# Reading the surface of a Sel1 repeat protein with a minibinder

Let's begin with a phenylalanine. It sits on a helix of our target, a Sel1 repeat family protein from Bacteroidota, with aromatic and charged residues for neighbours. Our binder was an 82-residue minibinder. Every structure and binding effect here came from computation, and none from measurement.

The target, possibly one domain of the protein: MTLDQFNQSLTQAQPPADVHPVLQALWYDANGNWAHAHEIAQSQEGNQPYDHLHAYLHRKEGDRFNANYWYRRAGATFFNGSLDEEWKQLVQNYCRG

The starting binder: QRVYFHIDPDTTFSDEDERRLLEAMRYAQDVINDPGASRAEKQEAGKAVSSVAQSIYDSSTNPANRRQLEEIMETVFNAVPF

The two are predicted to dock like this:
Amino acid sequence: MTLDQFNQSLTQAQPPADVHPVLQALWYDANGNWAHAHEIAQSQEGNQPYDHLHAYLHRKEGDRFNANYWYRRAGATFFNGSLDEEWKQLVQNYCRG
Amino acid sequence: QRVYFHIDPDTTFSDEDERRLLEAMRYAQDVINDPGASRAEKQEAGKAVSSVAQSIYDSSTNPANRRQLEEIMETVFNAVPF
């Protein structure tokens, strides 16, 4: 799935079916369903992509302590940029071009 | 594993902030250390500490106070992540 195809999918009622679960979580987050995105992040604690998603979600809600904890578990630094910039970076990790 | 919270004497929390923090920490310590408590019950207790810690952190510029809150929350998350 290309980045353009994923961005087009944001207006649909459901996320793309045949993509990485972290990408589906980022779709739910963009559609205002933070809780569902968070459930996906929690489904594989200790899995680096899921822990990074987990960190982003807590940063978005303003829980700096929780975000910092999950960044460390993901082996990532606390993101230095806007929430939109981080969302786009995470999406690009699972898209082609 | 038993969890113990404390506030270092180097901190300068207001009386109100210290009372709020100690109250939440004592409750969470009791719940987290209770072998009969569910993971969900322990998580709710940890969230209560997080709520108080976040409020104090946002209103404080004191590095020792901020470091103490970070250490408290690390203890919570290591015991019961959420």

That phenylalanine is the target's Phe65. At the start, the binder's second and third helices surrounded it with Ala53, Gln54, Tyr57, Leu69, Glu70, Met73 and Phe77, while its tail reached the target's Trp70. A script chose the mutations, applying each set to the running best. Mutated positions always belong to the binder.

## 1. D15E/F82I

The way I see it, D15E/F82I was a large gain for predicted binding, and it became the running best. Position 15, in helix 1, made no steady contact either way. At the tail's end, Phe82 had packed on the target's Asn66 and hydrogen-bonded through its backbone to His58, Asn66 and Trp70. Ile82 gave up the packing but extended those bonds to His54.

Elsewhere, the binder's Gln43 hydrogen-bonded to the target's Gln42, and Lys47 formed salt bridges with the target's Glu61 and Asp63. Perhaps the smaller side chain let the binder settle better, though neither mutation was tested alone.

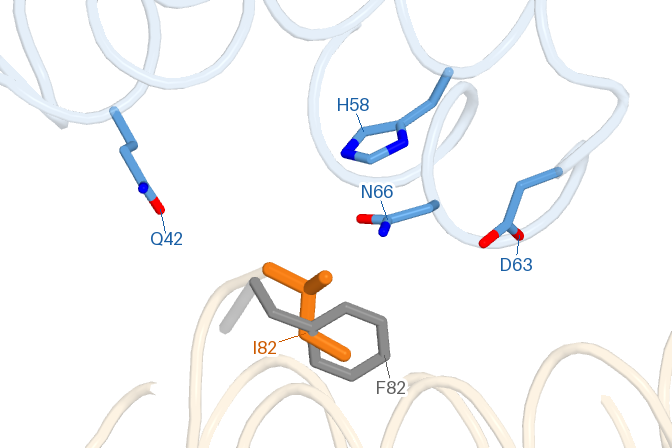
F82I near the target's Gln42, His58, Asp63 and Asn66, with the old side chain gray, the new one orange and target residues blue. In every panel, a dashed line is a polar contact in that particular model; the text follows the consensus of the predictions, so the two can differ.

## 2. E44A/E74Q

Scoring E44A/E74Q suggested poorer binding to the target. Position 44, in helix 2, had no steady contact before or after. In helix 3, Gln74 still packed on the target's Tyr69, but glutamate's salt bridge to Arg72 became a hydrogen bond. Losing that charge may have mattered, although Ala44 could have contributed.

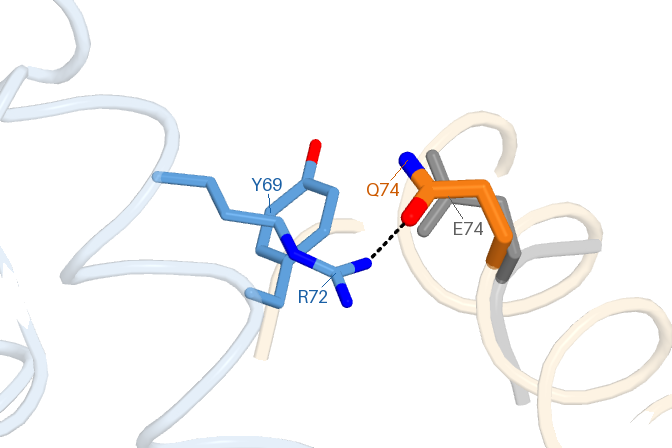
E74Q beside the target's Tyr69 and Arg72.

## 3. E74R/F77Q

In silico, the E74R/F77Q variant's affinity declined steeply relative to the running best, and no reliable pose emerged. Arginine put a positive charge where Glu74 had paired with the target's Arg72. Glutamine removed the helix 3 ring that had lain against the target's Phe65, Asn66 and Tyr69. Either could plausibly have unsettled the interface.

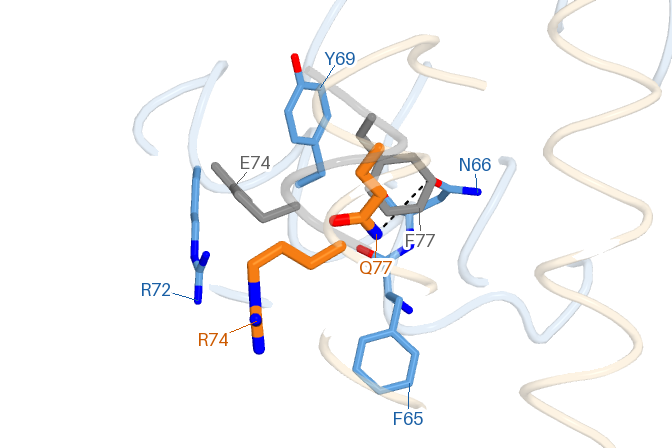
F77Q and E74R with the target's Phe65, Asn66, Tyr69 and Arg72.

## 4. E74D/P81L

I read E74D/P81L as a large loss for predicted binding, with the binder's placement left uncertain. Aspartate kept the charge at position 74 but shortened its reach. Pro81 had rested against the target's Glu45 and Trp70, and because proline restricts the backbone, leucine may have loosened the tail.

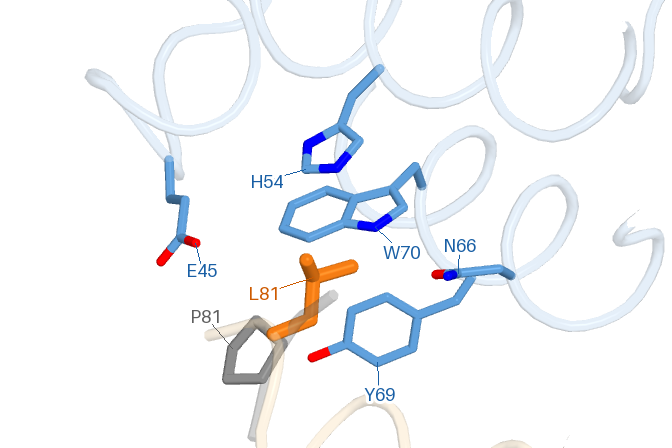
P81L, overlaid on the earlier pose, with the target's Glu45, Tyr69 and Trp70.

## 5. Q43H/I82S

Scoring Q43H/I82S suggested much poorer binding, and there was no dependable pose to inspect. Gln43, in helix 2, had hydrogen-bonded to the target's Gln42. Ile82 had bonded through its backbone, which serine also has, so if that mutation hurt, it probably did so by changing how the tail sat.

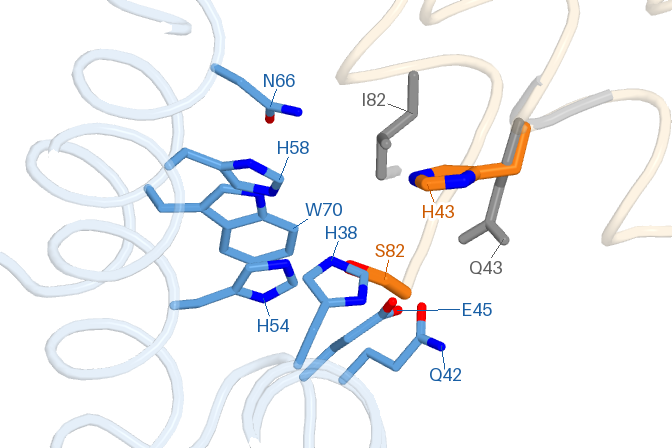
I82S and Q43H, overlaid on the earlier pose, with the target's Gln42, His54, His58 and Trp70.

## 6. E74Q/T75K

In silico, the E74Q/T75K variant's affinity was about on par with the running best, which stayed in place. Gln74 packed on the target's Tyr69 and Arg72 without a salt bridge, and neighbouring position 75 made no steady contact. The binder's Glu70 gained a hydrogen bond to Asn68, while Gln43, Gln54 and Phe77 lost theirs to the target. So the bridge to Arg72 was apparently dispensable here.

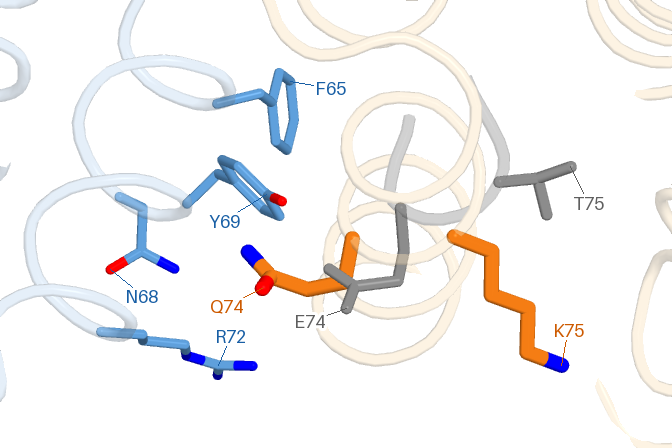
E74Q and T75K near the target's Asn68, Tyr69 and Arg72.

## 7. K47R/E74D

To my eye, K47R/E74D was a loss for predicted binding. Both mutations conserved charge, yet Arg47, in helix 2, dropped lysine's bridges to the target's Glu61 and Asp63. Asp74 held on to Arg72 but no longer packed on Tyr69. The binder's Asp58 gained a bridge to Arg64, and Gln43 lost its bond. Side-chain shape seems to have mattered alongside charge.

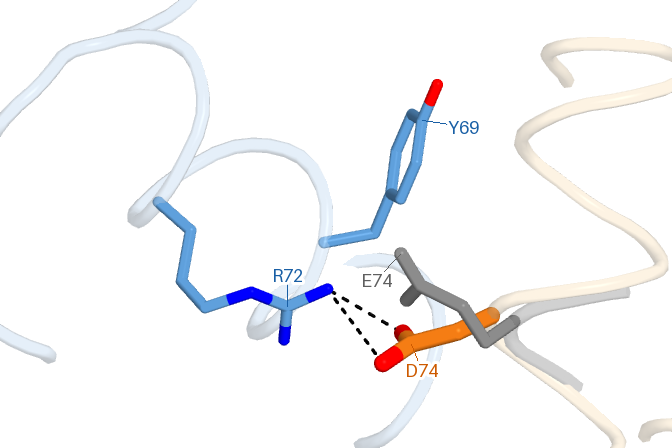
E74D beside the target's Tyr69 and Arg72.

## 8. R39K/I82F

Scoring R39K/I82F pointed to far weaker binding. Lys39, in helix 2, lost arginine's salt bridge to the target's Glu45. The restored Phe82 packed on Asn66 again but lacked backbone bonds to His54 and Trp70, and the contacts from the binder's Gln43 and Lys47 vanished. That largely reversed the first variant's contact changes, which supports a role for isoleucine without isolating it.

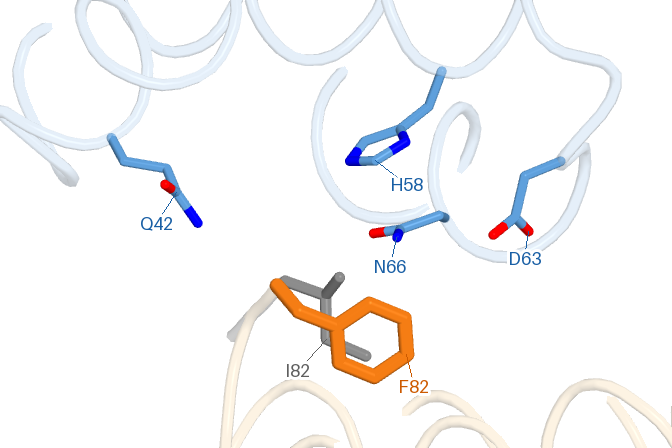
I82F near the target's Gln42, His58, Asp63 and Asn66.

## 9. A53W/M73W

The A53W/M73W variant's computed affinity fell far below the running best, and it could not be placed with confidence. Ala53 and Met73 had touched the target's Phe65 from helices 2 and 3. My inference is that the tryptophans filled the space that ring needed, or pushed the binder's helices apart.

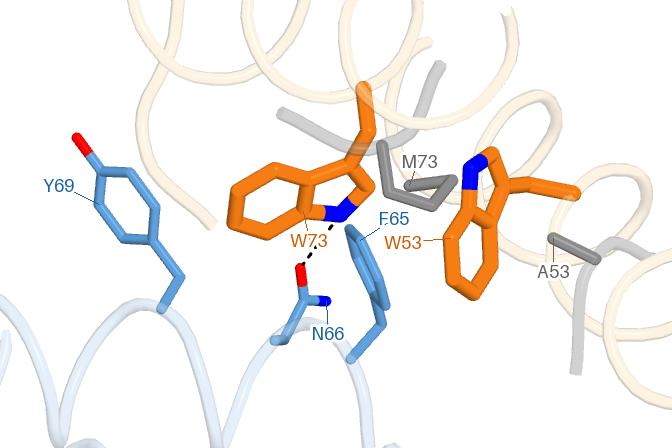
M73W and A53W with the target's Phe65, Asn66 and Tyr69.

## 10. S50D/I82L

The way I see it, S50D/I82L was a heavy loss for predicted binding, leaving no trustworthy pose. Ser50, in helix 2, had hydrogen-bonded to the target's Asp63, so aspartate would have set one negative charge against another. Leucine also moved the side-chain branch at position 82, and we can't separate the effects.

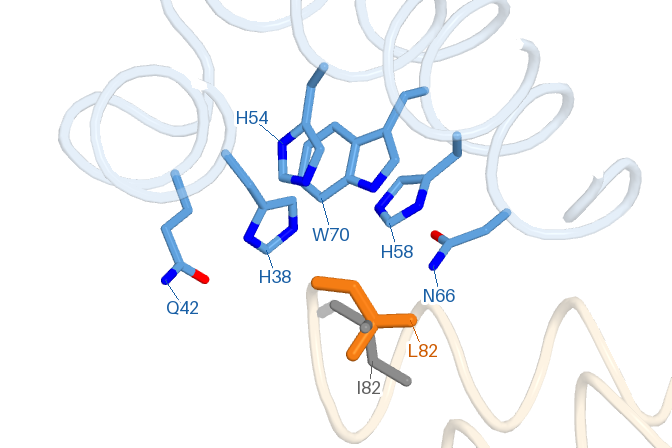
I82L, overlaid on the earlier pose, with the target's His54, His58, Asn66 and Trp70.

## 11. T75K/N78D

Scoring T75K/N78D suggested better binding to the target, and this became the running best. Lys75 again made no steady contact. Further along helix 3, Asp78 kept asparagine's hydrogen bond to the target's Tyr69 and added a salt bridge to Arg73. Same shape, complementary charge: that is the likeliest explanation. The binder's Gln54 also packed on Arg64 and Glu70 bonded to Asn68, though Gln43 let go of Gln42.

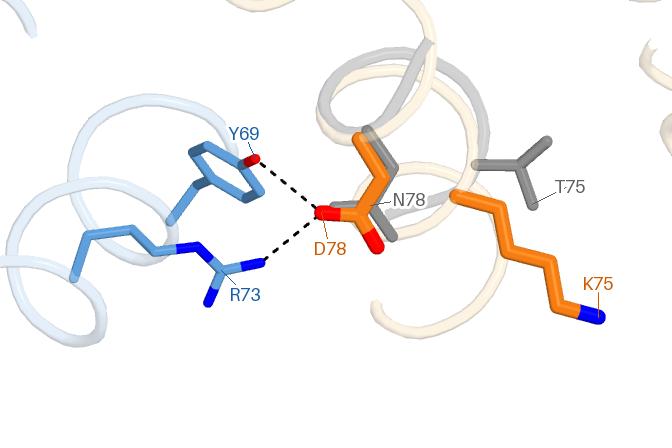
N78D and T75K near the target's Tyr69 and Arg73.

## 12. Y57L/L69D

In silico, the Y57L/L69D variant's affinity dropped sharply, and no convincing pose remained. Tyr57, in helix 2, had packed on the target's Arg64 and Phe65, and Leu69, in helix 3, on Phe65. Leucine kept position 57 hydrophobic, whereas aspartate brought charge into a greasy pocket, making it my main suspect.

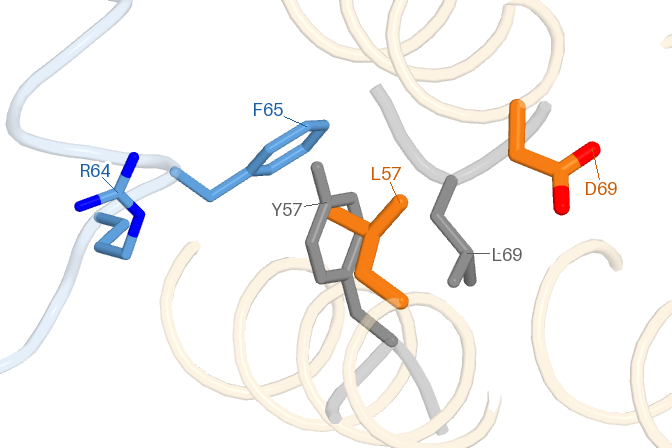
Y57L and L69D with the target's Arg64 and Phe65.

## 13. L69F/F77V

I count L69F/F77V as a large loss for predicted binding. Phe69 still touched the target's Phe65, but Val77 lost Phe65 and Asn66, packing on Tyr69 and Trp70. The binder's bonds from Glu70 to Asn68, Asp78 to Arg73 and Ile82 to Trp70 went too. Valine was probably too short to span the surface that Phe77 had covered.

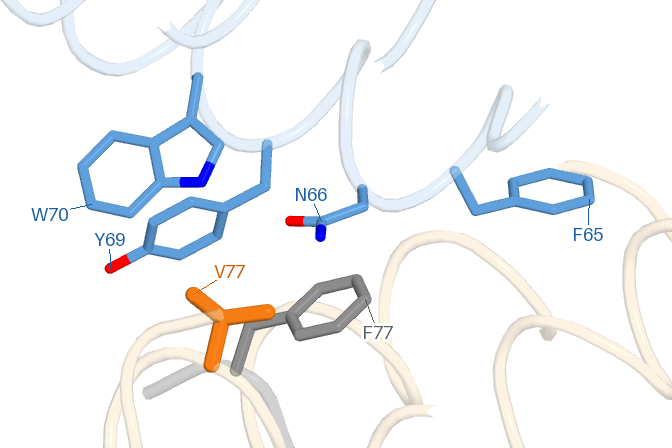
F77V with the target's Phe65, Asn66, Tyr69 and Trp70.

## 14. K47E/A53G

Scoring K47E/A53G suggested weaker binding. Reversing the charge at position 47 removed the bridges to the target's acidic Glu61 and Asp63, while Gly53, lacking alanine's methyl group, only grazed Phe65. The binder's Asp78 gained packing on Tyr69, but Gln54's packing on Arg64 and Glu70's bond to Asn68 disappeared. Both mutations could have cost something.

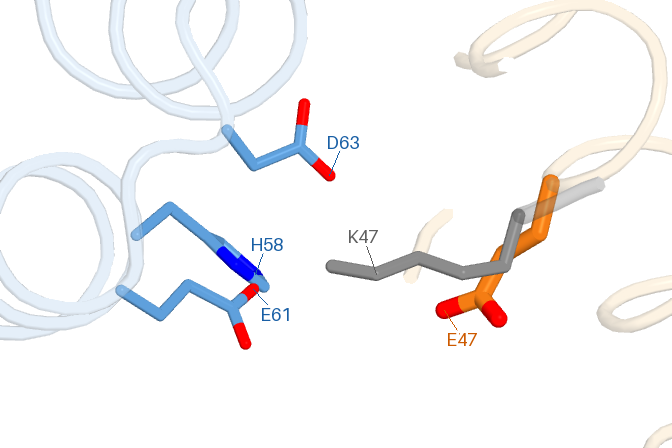
K47E near the target's His58, Glu61 and Asp63.

## 15. K47M/P81Q

The K47M/P81Q variant's modelled affinity declined greatly against the running best. Uncharged Met47 made no salt bridges and just brushed the target's Asp63. Gln81 traded proline's packing on Trp70 for a hydrogen bond to Tyr69, and the binder's Glu70 lost Asn68. The new bond apparently made up for little.

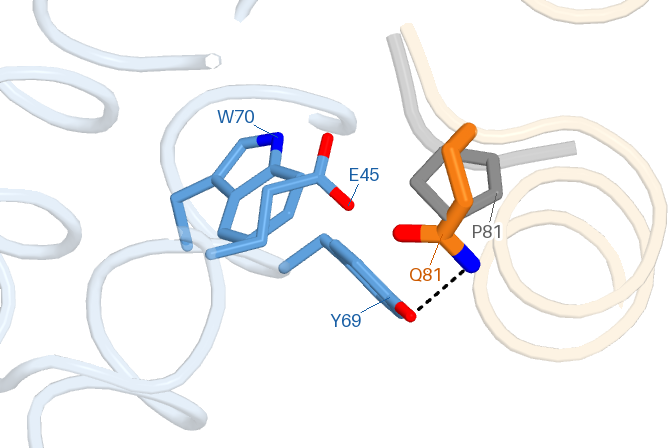
P81Q with the target's Glu45, Tyr69 and Trp70.

## 16. Y4R/Y57L

As I see it, Y4R/Y57L was a gain for predicted binding, giving a new running best. Loop position 4 made no steady contact either way. Leu57 kept tyrosine's packing on the target's Phe65 but released Arg64. The binder's Arg66 came near that like-charged Arg64, while Gln54's packing on Arg64 and Glu70's bond to Asn68 were lost. These contacts don't explain the gain, but leucine's tolerance here points back to Asp69 as the trouble in variant 12.

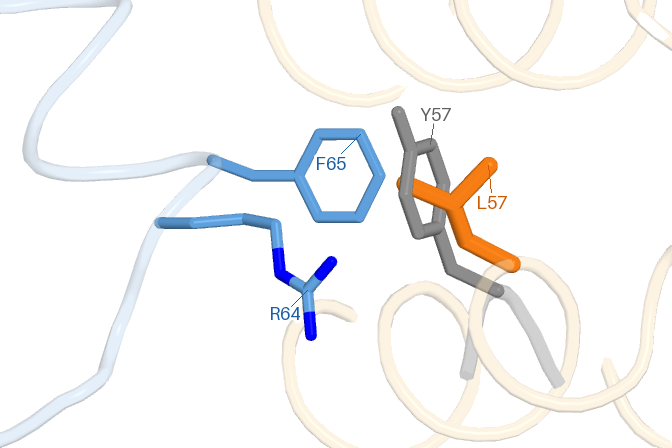
Y57L beside the target's Arg64 and Phe65.

## 17. L57Y/E74Q

Scoring L57Y/E74Q suggested poorer binding. Tyr57 regained the target's Arg64, the binder's Arg66 moved away from it, and Glu70 bonded to Asn68 again. Gln74 packed on Tyr69 and Arg72 without the salt bridge. Since E74Q had once been tolerated, the return of tyrosine may share the blame.

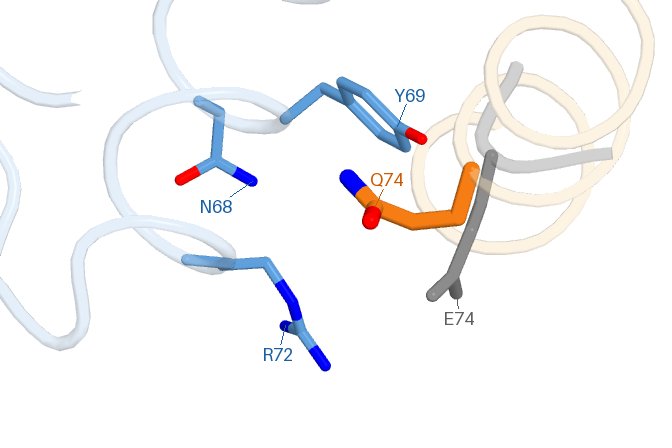
E74Q with the target's Asn68, Tyr69 and Arg72.

## 18. V49L/E74Q

In silico, the V49L/E74Q variant's affinity fell far short of the running best, with no credible pose. Val49, in helix 2, had made no steady target contact. Other E74Q variants had kept a pose, so I suspect the larger leucine disturbed the binder's own packing.

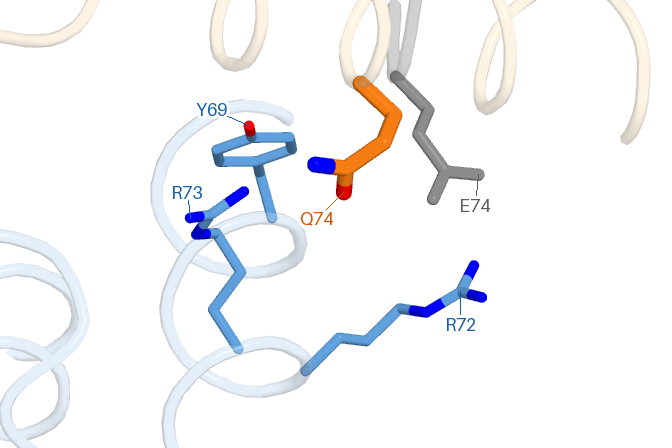
E74Q, overlaid on the earlier pose, with the target's Tyr69, Arg72 and Arg73.

## What this target wants

The best design was variant 16, carrying Y4R/D15E/Y57L/T75K/N78D/F82I. It was predicted to bind far better than the start, with a confidently modelled interface.

Its sequence: QRVRFHIDPDTTFSEEDERRLLEAMRYAQDVINDPGASRAEKQEAGKAVSSVAQSILDSSTNPANRRQLEEIMEKVFDAVPI

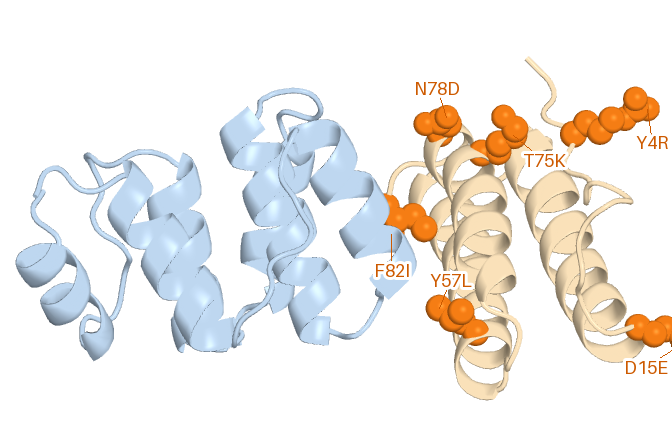
The whole final complex, with the target pale blue, the binder pale orange and side chains that differ from the start as orange spheres.

So what did the predictions favor? Remember that mutations always came in pairs, so each preference is an inference. At the centre, they favored a snug hydrophobic cradle for the target's Phe65: small Ala53, medium-sized Leu57, Leu69 and Met73, and aromatic Phe77 reaching across to Tyr69.

Around it, they favored complementary charges, with the binder's Arg39 facing Glu45, Lys47 facing Glu61 and Asp63, Asp58 facing Arg64, and Asp78 facing Arg73. Neutral Ser50 suited the target's Asp63. Glu74, facing Arg72, was never bettered, although glutamine was once tolerated. In the tail, they favored Pro81 against the target's Trp70, and Ile82 with its backbone bonded to His54, His58, Asn66 and Trp70.

They argued against crowding, hollowing or charging the cradle, against placing acids opposite the target's Glu61 and Asp63, and against assuming that a similar side chain will make the same contact.